# Side-chain substitutions in a minibinder against a TerB family protein

The binder covered a mostly helical surface on a TerB family tellurite resistance protein from Bacteroidota. A strip of nonpolar side chains ran along this surface, with charged and polar groups at its margins. The binder, 67 residues long, laid its first helix along the strip, while its N-terminal loop and second helix reached the edges.

Target sequence: MNFFNPIKEKMNEKLSLLKELIKLSRVDKEVRDEEYQFLVIIAKTLGISNQELDDIFKKYIEFTPPKLEPHRILQFQRLVLLANVDLELDKKELSHLKKAGFLLGLREEAINKVIQEMHNHERGLIPEKILIDIFKVFHN

Starting binder sequence: MSEEFSDEDRKELRKINETFDLIFDIRDLIVQIRRIKKSGEDNEEEIKKLLSQIRSLFKEIAKVLKQ

Predicted starting complex, target first:
């Protein structure tokens, strides 16, 4: 268990988010040209340059979760939506999404509820009120 | 003991959803371009039209991120 203990203080939240997006998108260990174009779009949305994206592909970079739970939930929502962009949300991608939520330090019950809820919304676009209410129930 | 969502956090959640809705639109246009290229039909005019739409959606994403 080295993701959390050897990780020095959060240095760049944008880079940490992109690492998790890349890990999720590499379920089959292959990056096609079309998938790379989607990653470029997402990286640009997150303010990450093309050079930084290229550097990340060339080496492993460890994940650093945000300190505050609301920020971890924001991160999880990004991962949920990224998984839905692929058009092929299969059992392997669901398993990796659950693992990502666990590594973010979110409660398993809340993770499962979000995954259940995303199926009730087009494109997995869960409204912010519903997402917040899910985590309020499991965060007393 | 409780961690509360601030107004900034709620705004960020709405921005995340708005941004990804536009990313889904871009993804759909890219899939359409792939289908045209895979068909082998020379349809440069249609591909240019779709690329123009993608560029417009990138501008909308930039606008959302500046809010």
């Amino acid at each position: 268990m080295n993701f959390f203990n050897p990780i020095k203080e959060k240095m760049n939240e944008k880079l940490s988010l992109l690492k998790e997006l890349i890990k999720l998108s590499r379920v089959d260990k292959e990056v096609r040209d079309e998938e790379y174009q989607f990653l470029v779009i997402i990286a640009k949305t997150l303010g990450i340059s093309n050079q930084e994206l290229d550097d990340i592909f060339k080496k492993y970079i460890e994940f650093t979760p945000p300190k505050l739970e609301p920020h971890r939930i924001l991160q999880f929502q990004r991962l949920v939506l990224l998984a839905n962009v692929d058009l092929e949300l299969d059992k392997k991608e669901l398993s990796h999404l659950k693992k990502a939520g666990f590594l973010l330090g979110l409660r398993e019950e809340a993770i499962n509820k979000v995954i259940q809820e995303m199926h009730n919304h087009e494109r997995g676009l869960i409204p912010e009120k519903i997402l917040i209410d899910i985590f309020k129930v499991f965060h007393n | 003991m409780s961690e509360e969502f601030s107004d900034e956090d709620r705004k960020e959640l709405r921005k995340i959803n708005e941004t990804f809705d536009l990313i889904f639109d871009i993804r759909d246009l890219i899939v359409q371009i792939r289908r045209i290229k895979k068909s082998g039909e020379d349809n440069e005019e249609e591909i240019k039209k779709l690329l123009s739409q993608i560029r417009s959606l990138f501008k909308e994403i930039a606008k959302v991120l500046k809010q």

Every structure and binding outcome here came from computation, with nothing measured experimentally. Each mutant was made from the best design so far and compared with it.

## Met1Asn

Met1Asn left computed binding about the same and was not kept. The binder's first residue had only grazed target His139, and asparagine found no lasting partner. Apparently there was little to lose at this end of the loop.

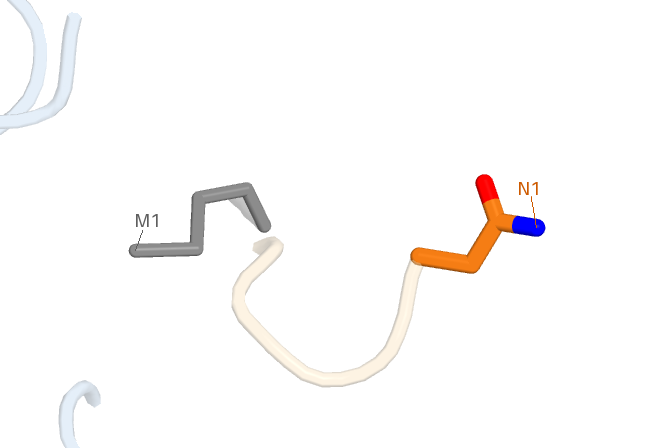
Met1Asn, with the old binder laid onto the new pose and no target residue near enough to draw; close-ups show old side chains in gray, new ones in orange and target residues in blue. Here and below, any dashes link polar atoms that lie close in one sampled model; the discussion ignores those that don't recur across predictions.

## Arg14Glu

Arg14Glu was predicted to be tolerated but brought no advance, so arginine stayed. A salt bridge with target Glu128 gave way to two neighboring negative charges, normally a poor exchange. The binder shifted and its Ile30 reached target Leu21, which may have compensated. Alternatively, the bridge contributed little.

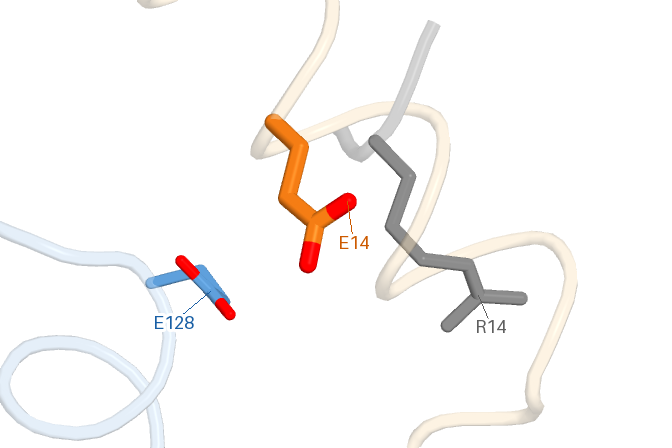
Arg14Glu beside target Glu128.

## Asp25Glu

Computed binding went down with Asp25Glu. Although it preserved the charge, the longer side chain lost the salt bridge to target Arg123. The pose moved, and a backbone hydrogen bond between binder Asp21 and that arginine also disappeared. The position of the carboxylate therefore seemed to matter, beyond its charge alone.

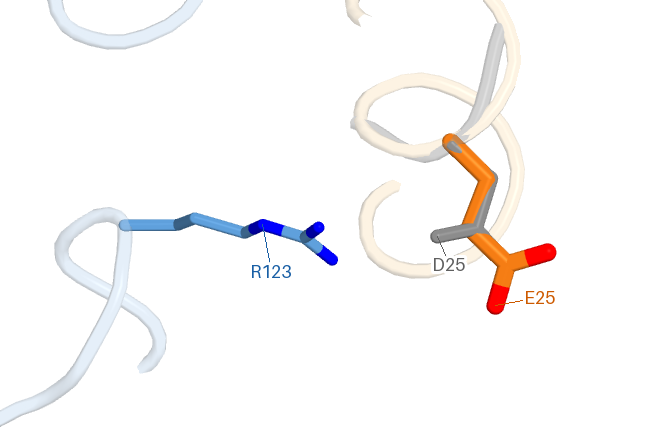
Asp25Glu near target Arg123, with the old binder laid onto the new pose.

## Glu3Asp

Glu3Asp ranked level with the starting design and was not adopted. In the binder's loop, glutamate had rested against target Glu69, Pro70 and His139, whereas aspartate merely brushed Pro70. The lost packing may have been balanced by withdrawal from the like charge of Glu69.

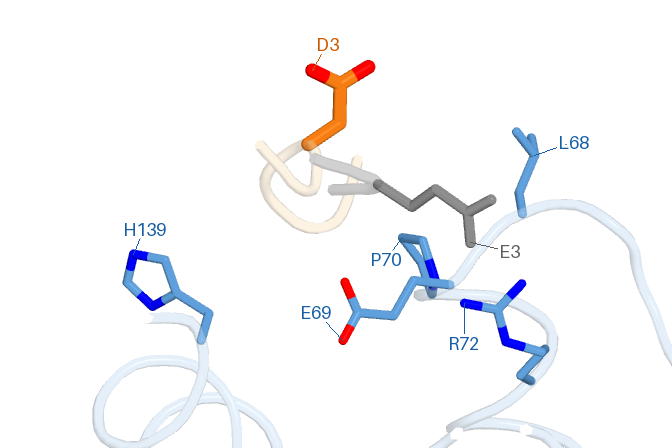
Glu3Asp with target Leu68, Glu69, Pro70, Arg72 and His139.

## Glu4Phe, Asn17Arg and Lys38Asp

The mutant combining Glu4Phe, Asn17Arg and Lys38Asp was inferior by the score. The new loop phenylalanine lay against target Pro70, Ile73, Phe135 and Lys136, but binder Arg17 lacked asparagine's hydrogen bond to target Gln77. Binder position 38 had no stable contact in either form. The pose shifted, and the decline could not be assigned to any one substitution.

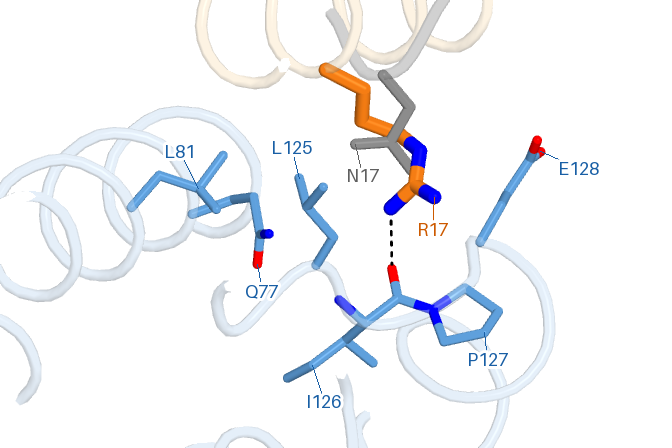
Asn17Arg with target Gln77, Leu81 and Leu125 through Glu128.

## Asp21Ser, Phe24Ala and Arg34Leu

Together, Asp21Ser, Phe24Ala and Arg34Leu ranked worse and yielded no reliable model of the complex. Binder Asp21 had formed a salt bridge with target Arg123, while binder Phe24 had covered target Asn84, Val85 and Arg123. Shrinking both plausibly removed polar and nonpolar support from the same patch. Binder Arg34 had scarcely met the target.

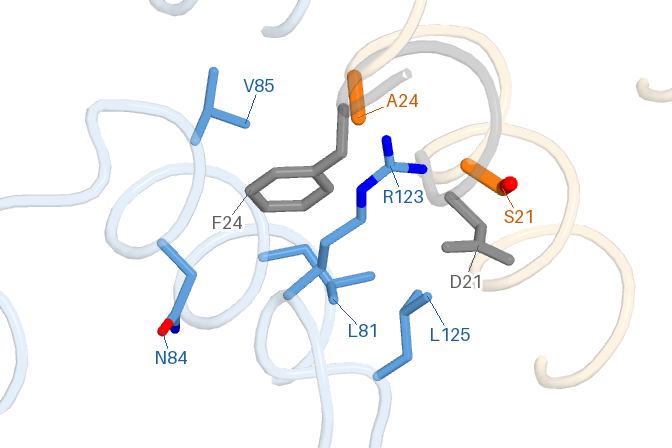
Phe24Ala and Asp21Ser with target Leu81, Asn84, Val85, Arg123 and Leu125.

## Glu3Asp, Phe5Asn and Thr19Ser

Glu3Asp, Phe5Asn and Thr19Ser were predicted to be severely damaging, and the binder's placement became uncertain. Since Glu3Asp had been tolerated alone, suspicion fell on the others. Binder Phe5 had sat on target Pro70, Ile73 and Ile132, a nonpolar patch poorly suited to asparagine. Serine also lacked the methyl group of binder Thr19, which had touched target Thr45.

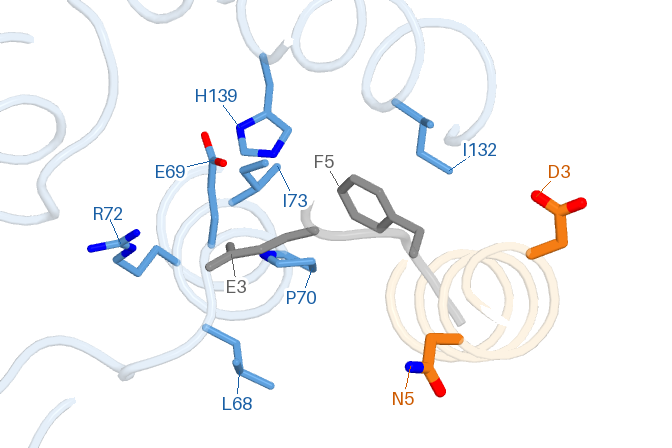
Glu3Asp and Phe5Asn laid onto the earlier pose, near target Glu69, Pro70, Ile73, Ile132 and His139.

## Phe5Lys, Leu13Arg and Phe58Trp

The calculation strongly disfavored Phe5Lys with Leu13Arg and Phe58Trp, finding no dependable pose. Binder Leu13 had nestled among target Leu74, Gln77, Glu128, Leu131 and Ile132. Placing charges there and at binder position 5 probably made both sites costly to bury. The effect of the larger ring at binder position 58, beside target Ile41, could not be separated out.

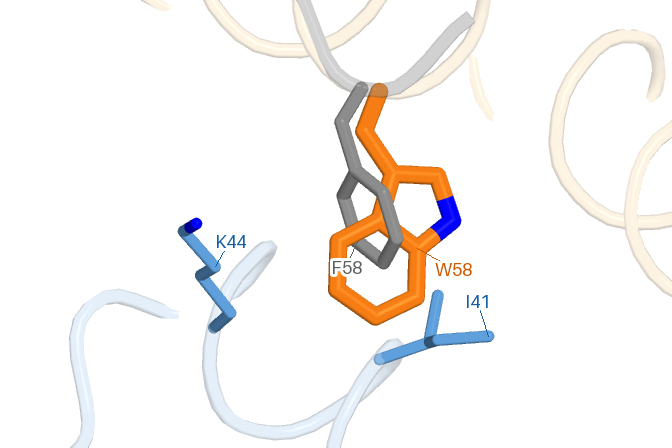
Phe58Trp laid onto the earlier pose, beside target Ile41 and Lys44.

## Phe58Tyr

Computed binding went up with Phe58Tyr, which became the best design so far. On the binder's second helix, tyrosine retained the ring's contact with target Ile41 and added a hydrogen bond to target Lys44. Binder Ile23 also gained contact with Ile41. An aromatic ring with a polar tip appeared to suit this border between nonpolar and charged surface.

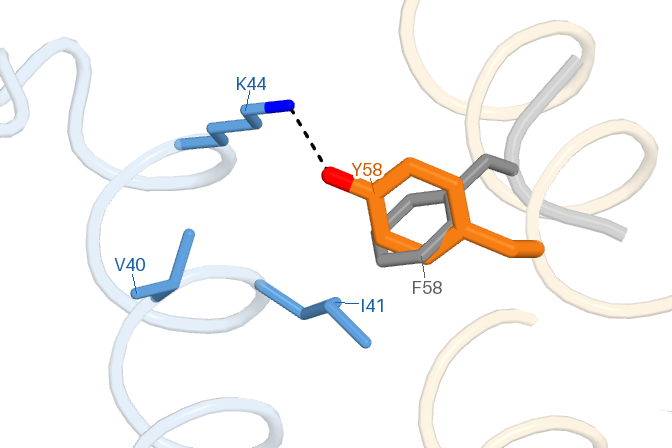
Phe58Tyr with target Val40, Ile41 and Lys44.

## Arg14Lys, Ile23Glu and Phe24His

Arg14Lys, Ile23Glu and Phe24His ranked far worse, with no trustworthy pose. Binder position 14 had already tolerated a charge reversal, making lysine an unlikely cause. More probably, glutamate was unsuitable where binder Ile23 had met target Phe38 and Ile41, or histidine was too polar to replace binder Phe24 against target Val85.

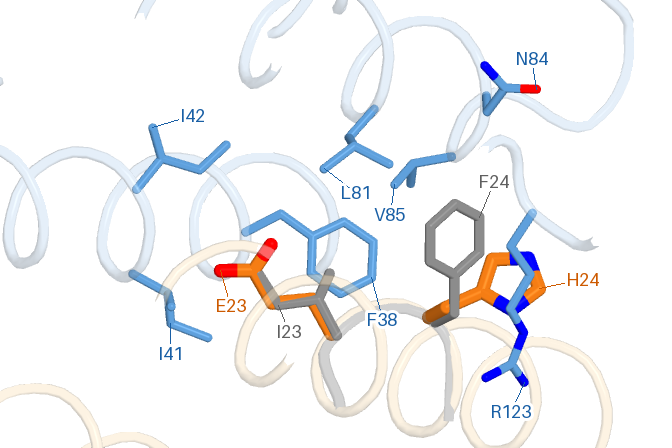
Phe24His and Ile23Glu laid onto the earlier pose, near target Phe38, Ile41, Ile42, Asn84, Val85 and Arg123.

## Asn17Arg, Ile30Phe and Leu51Tyr

Asn17Arg, Ile30Phe and Leu51Tyr proved superior by the score, and all were carried forward. Binder Arg17 gave up the hydrogen bond to target Gln77 but bonded to the backbone of target Leu125 as well as Ile126. Binder Phe30 rested on target Glu34, as isoleucine had, and binder Tyr51 stayed clear of the interface. Elsewhere, binder Arg10 gained a salt bridge with target Glu128. Asn17Arg had also appeared in an inferior mutant, so its own contribution remained unclear.

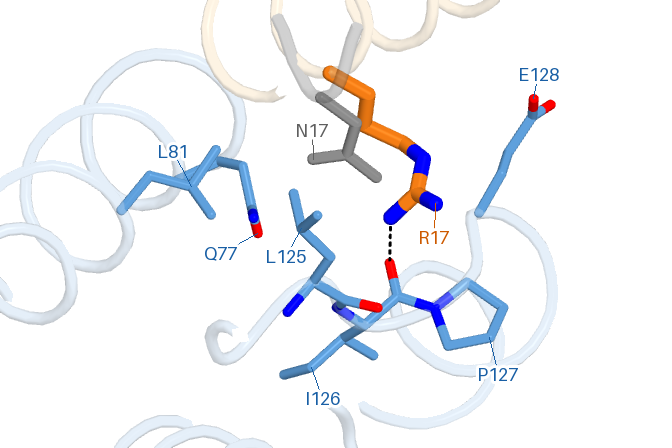
Asn17Arg beside target Gln77, Leu81, Leu125, Ile126, Pro127 and Glu128.

## Glu12Gln, Phe24Trp and Asp25Leu

Computed binding fell steeply with Glu12Gln, Phe24Trp and Asp25Leu. Neutralizing binder positions 12 and 25 removed their salt bridges to target Arg78 and Arg123, respectively. The tryptophan still touched target Val85 and Arg123 but no longer Asn84, and binder Arg10 lost its bridge to target Glu128. The combined loss of charge pairing offered a likely explanation.

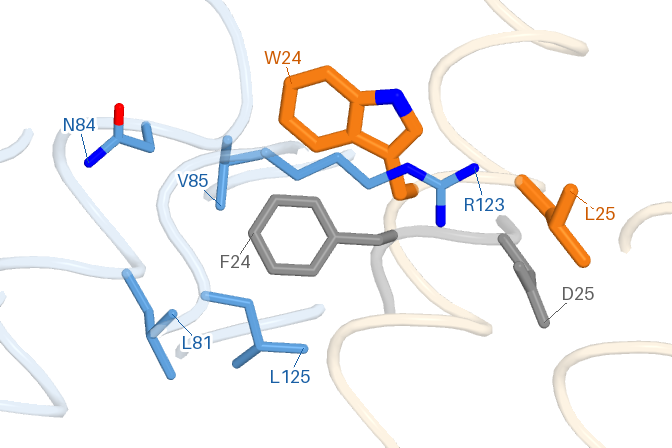
Phe24Trp and Asp25Leu with target Leu81, Asn84, Val85, Arg123 and Leu125.

## Asp9Glu, Leu13Val and Asp25Phe

Asp9Glu, Leu13Val and Asp25Phe were heavily disfavored by the calculation, and the complex could not be modelled with confidence. Binder Asp9 had hydrogen-bonded to target His71, an interaction that lengthening could have disturbed. Valine may have been too short to fill leucine's place between target Leu74 and Leu131, and phenylalanine could not supply a charge for target Arg123.

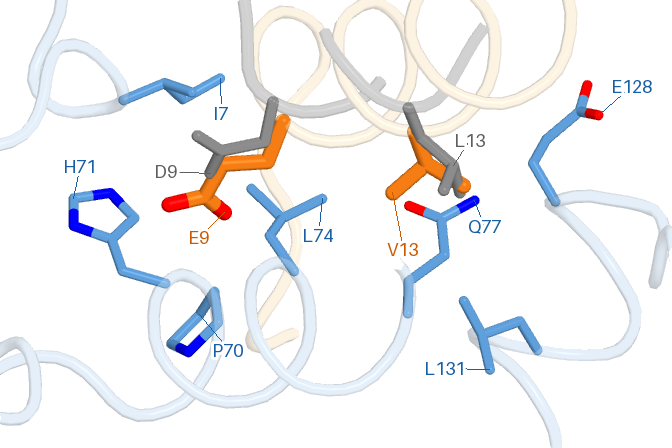
Leu13Val and Asp9Glu near target Pro70, His71, Leu74, Gln77, Glu128 and Leu131.

## Asp9Thr, Asp21Gln and Phe24Ile

The mutant carrying Asp9Thr, Asp21Gln and Phe24Ile was markedly inferior by the score. Binder Thr9 lost the hydrogen bond to target His71. Binder Gln21 leaned on target Leu125, without aspartate's salt bridge or backbone hydrogen bond to target Arg123. Binder Ile24 reached Arg123 but missed target Asn84 and Val85, suggesting that it could not cover the same area as a flat ring.

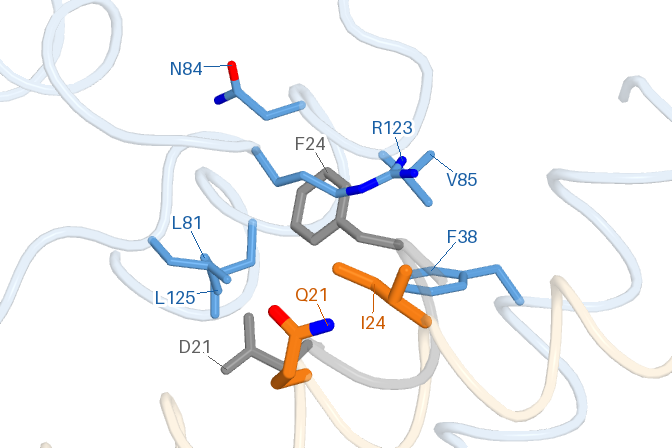
Phe24Ile and Asp21Gln with target Phe38, Leu81, Asn84, Val85, Arg123 and Leu125.

## Arg27Phe

On its own, Arg27Phe was predicted to be damaging. The ring touched target Glu34, Gln37, Phe38, Ile41 and Val85, but could not reproduce arginine's hydrogen bond to the Val85 backbone. The binder moved, drawing its Phe20 away from target Leu82 and Val85. Broader contact at one position seemingly came at the expense of the helix's overall seating.

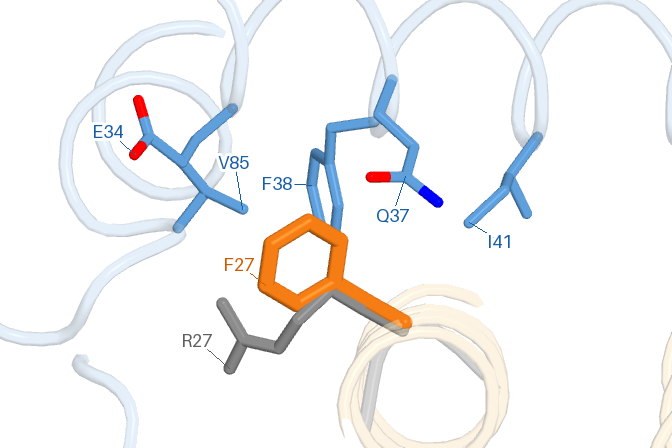
Arg27Phe with target Glu34, Gln37, Phe38, Ile41 and Val85, with the old binder laid onto the new pose.

## Glu3Ala, Arg10Ala and Asp28Tyr

Glu3Ala, Arg10Ala and Asp28Tyr sent computed binding sharply down. Binder Ala3 lost a hydrogen bond to the backbone of target Glu69. Binder Ala10 hardly reached target Glu128 and Ile132, where arginine had supplied both packing and a salt bridge. Binder Tyr28 found no stable partner, depriving target Arg123 of an acidic neighbor. Any of these losses could have contributed.

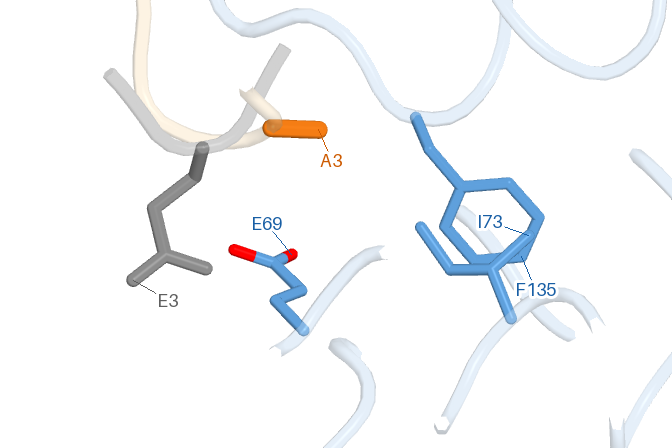
Glu3Ala near target Glu69, Ile73 and Phe135, with the old binder laid onto the new pose.

## Glu4Phe, Arg17Asn and Arg55Asp

Glu4Phe, Arg17Asn and Arg55Asp were predicted to be advantageous, and this mutant became the best design so far. Where glutamate had only skimmed target Pro70, binder Phe4 spread across target Glu69, Pro70, Ile73, Phe135, Lys136 and His139. Restored binder Asn17 again hydrogen-bonded to target Gln77, while binder position 55 remained outside the interface. The new ring was a plausible source of the gain, but it had also occurred in an inferior mutant and was never tested alone.

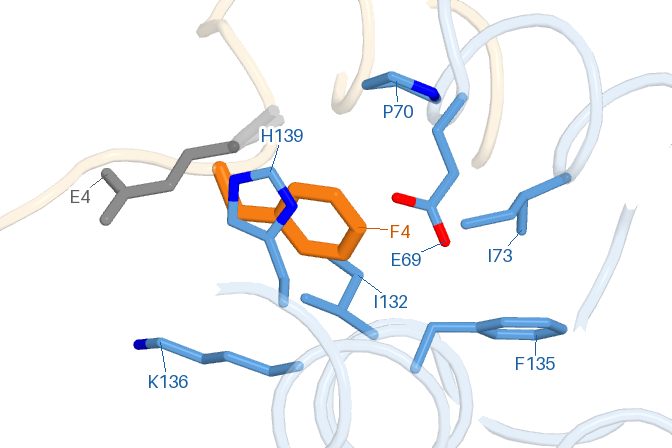
Glu4Phe with target Glu69, Pro70, Ile73, Ile132, Phe135, Lys136 and His139.

## Phe5Arg, Phe20Val and Arg27Tyr

With Phe5Arg, Phe20Val and Arg27Tyr, the design ranked much worse. Binder Arg5 left the nonpolar patch around target Ile73. Binder Val20 touched target Leu81 and Leu125 but lost phenylalanine's contacts with target Ile42, Leu82 and Val85. Binder Tyr27, like the earlier phenylalanine, lacked the hydrogen bond to the target's Val85 backbone. The pose shifted, consistent with weakened anchoring along the interface.

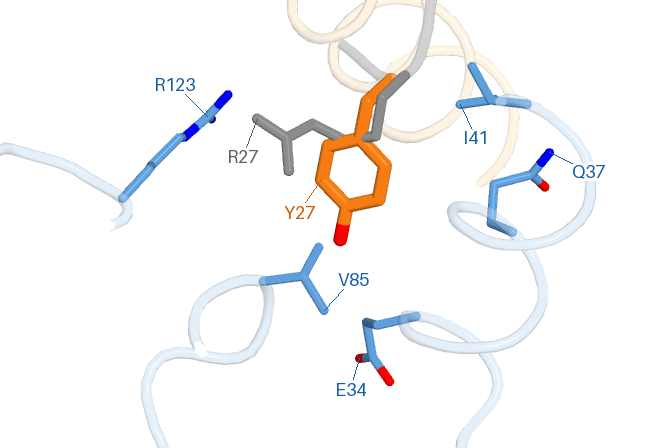
Arg27Tyr with target Glu34, Gln37, Ile41, Val85 and Arg123, with the old binder laid onto the new pose.

## Ile23Leu, Arg27Lys and Lys49Ala

Ile23Leu, Arg27Lys and Lys49Ala made no appreciable difference to computed binding and were not retained. Binder Leu23 stayed on target Phe38, exchanging target Ile41 and Val85 for Ile42 and Thr45. Binder Lys27 preserved the hydrogen bond to the Val85 backbone and added a salt bridge to target Asp86. Binder position 49 remained away from the interface. Both contacting replacements conserved their chemistry, which probably explained the tolerance.

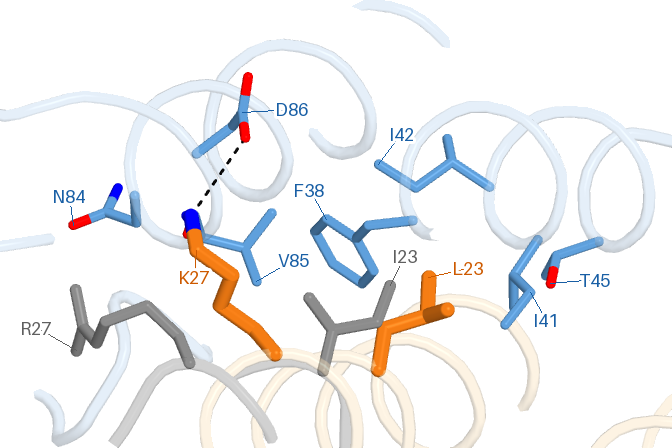
Ile23Leu and Arg27Lys with target Phe38, Ile41, Ile42, Thr45, Asn84, Val85 and Asp86.

## The final design

The best design overall came from the Glu4Phe, Arg17Asn and Arg55Asp mutant. It differed from the start by Glu4Phe, Ile30Phe, Leu51Tyr, Arg55Asp and Phe58Tyr, ranked far better, and had a confidently predicted interface.

Final binder sequence: MSEFFSDEDRKELRKINETFDLIFDIRDLFVQIRRIKKSGEDNEEEIKKLYSQIDSLYKEIAKVLKQ

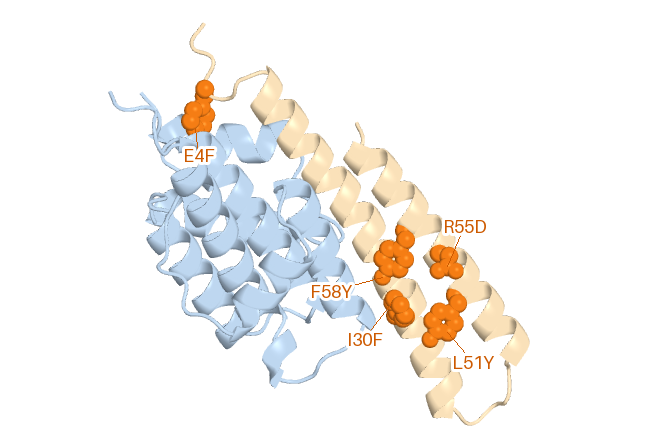
The final complex, with the target in pale blue, the binder in pale orange and side chains that differ from the start as orange spheres.

## What the target wanted from a binder

The predictions favored a continuous nonpolar face. Binder Phe4 and Phe5 covered the patch around target Pro70 and Ile73, binder Leu13 and Ile16 lay on target Leu74, and binder Phe20 and Phe24 covered the region from target Leu81 to Val85. Binder position 23 accepted isoleucine or leucine against target Phe38. Tyrosine was preferred to phenylalanine at binder position 58, beside target Ile41, although its hydrogen bond to target Lys44 was absent from the final model.

Around this face, the calculation favored well-placed polar groups. Binder Asp21, Asp25 and Asp28 surrounded target Arg123, while binder Glu12 paired with target Arg78 and binder Arg10 with target Glu128. Binder Asp9 and Asn17 hydrogen-bonded to target His71 and Gln77, respectively. Binder position 27 appeared to need a long, flexible hydrogen-bond donor, arginine or lysine, for the target's Val85 backbone. Binder positions 1, 3 and 14 were more forgiving.

The predictions argued against charged or smaller side chains on the nonpolar face, removal of the acids facing the target's arginines, and aromatic rings at binder position 27. Most of this evidence came from combined substitutions. Only Asp25Glu and Arg27Phe were shown to lower computed binding individually, suggesting that neither conserved charge nor broader contact could replace a correctly positioned polar interaction at those sites.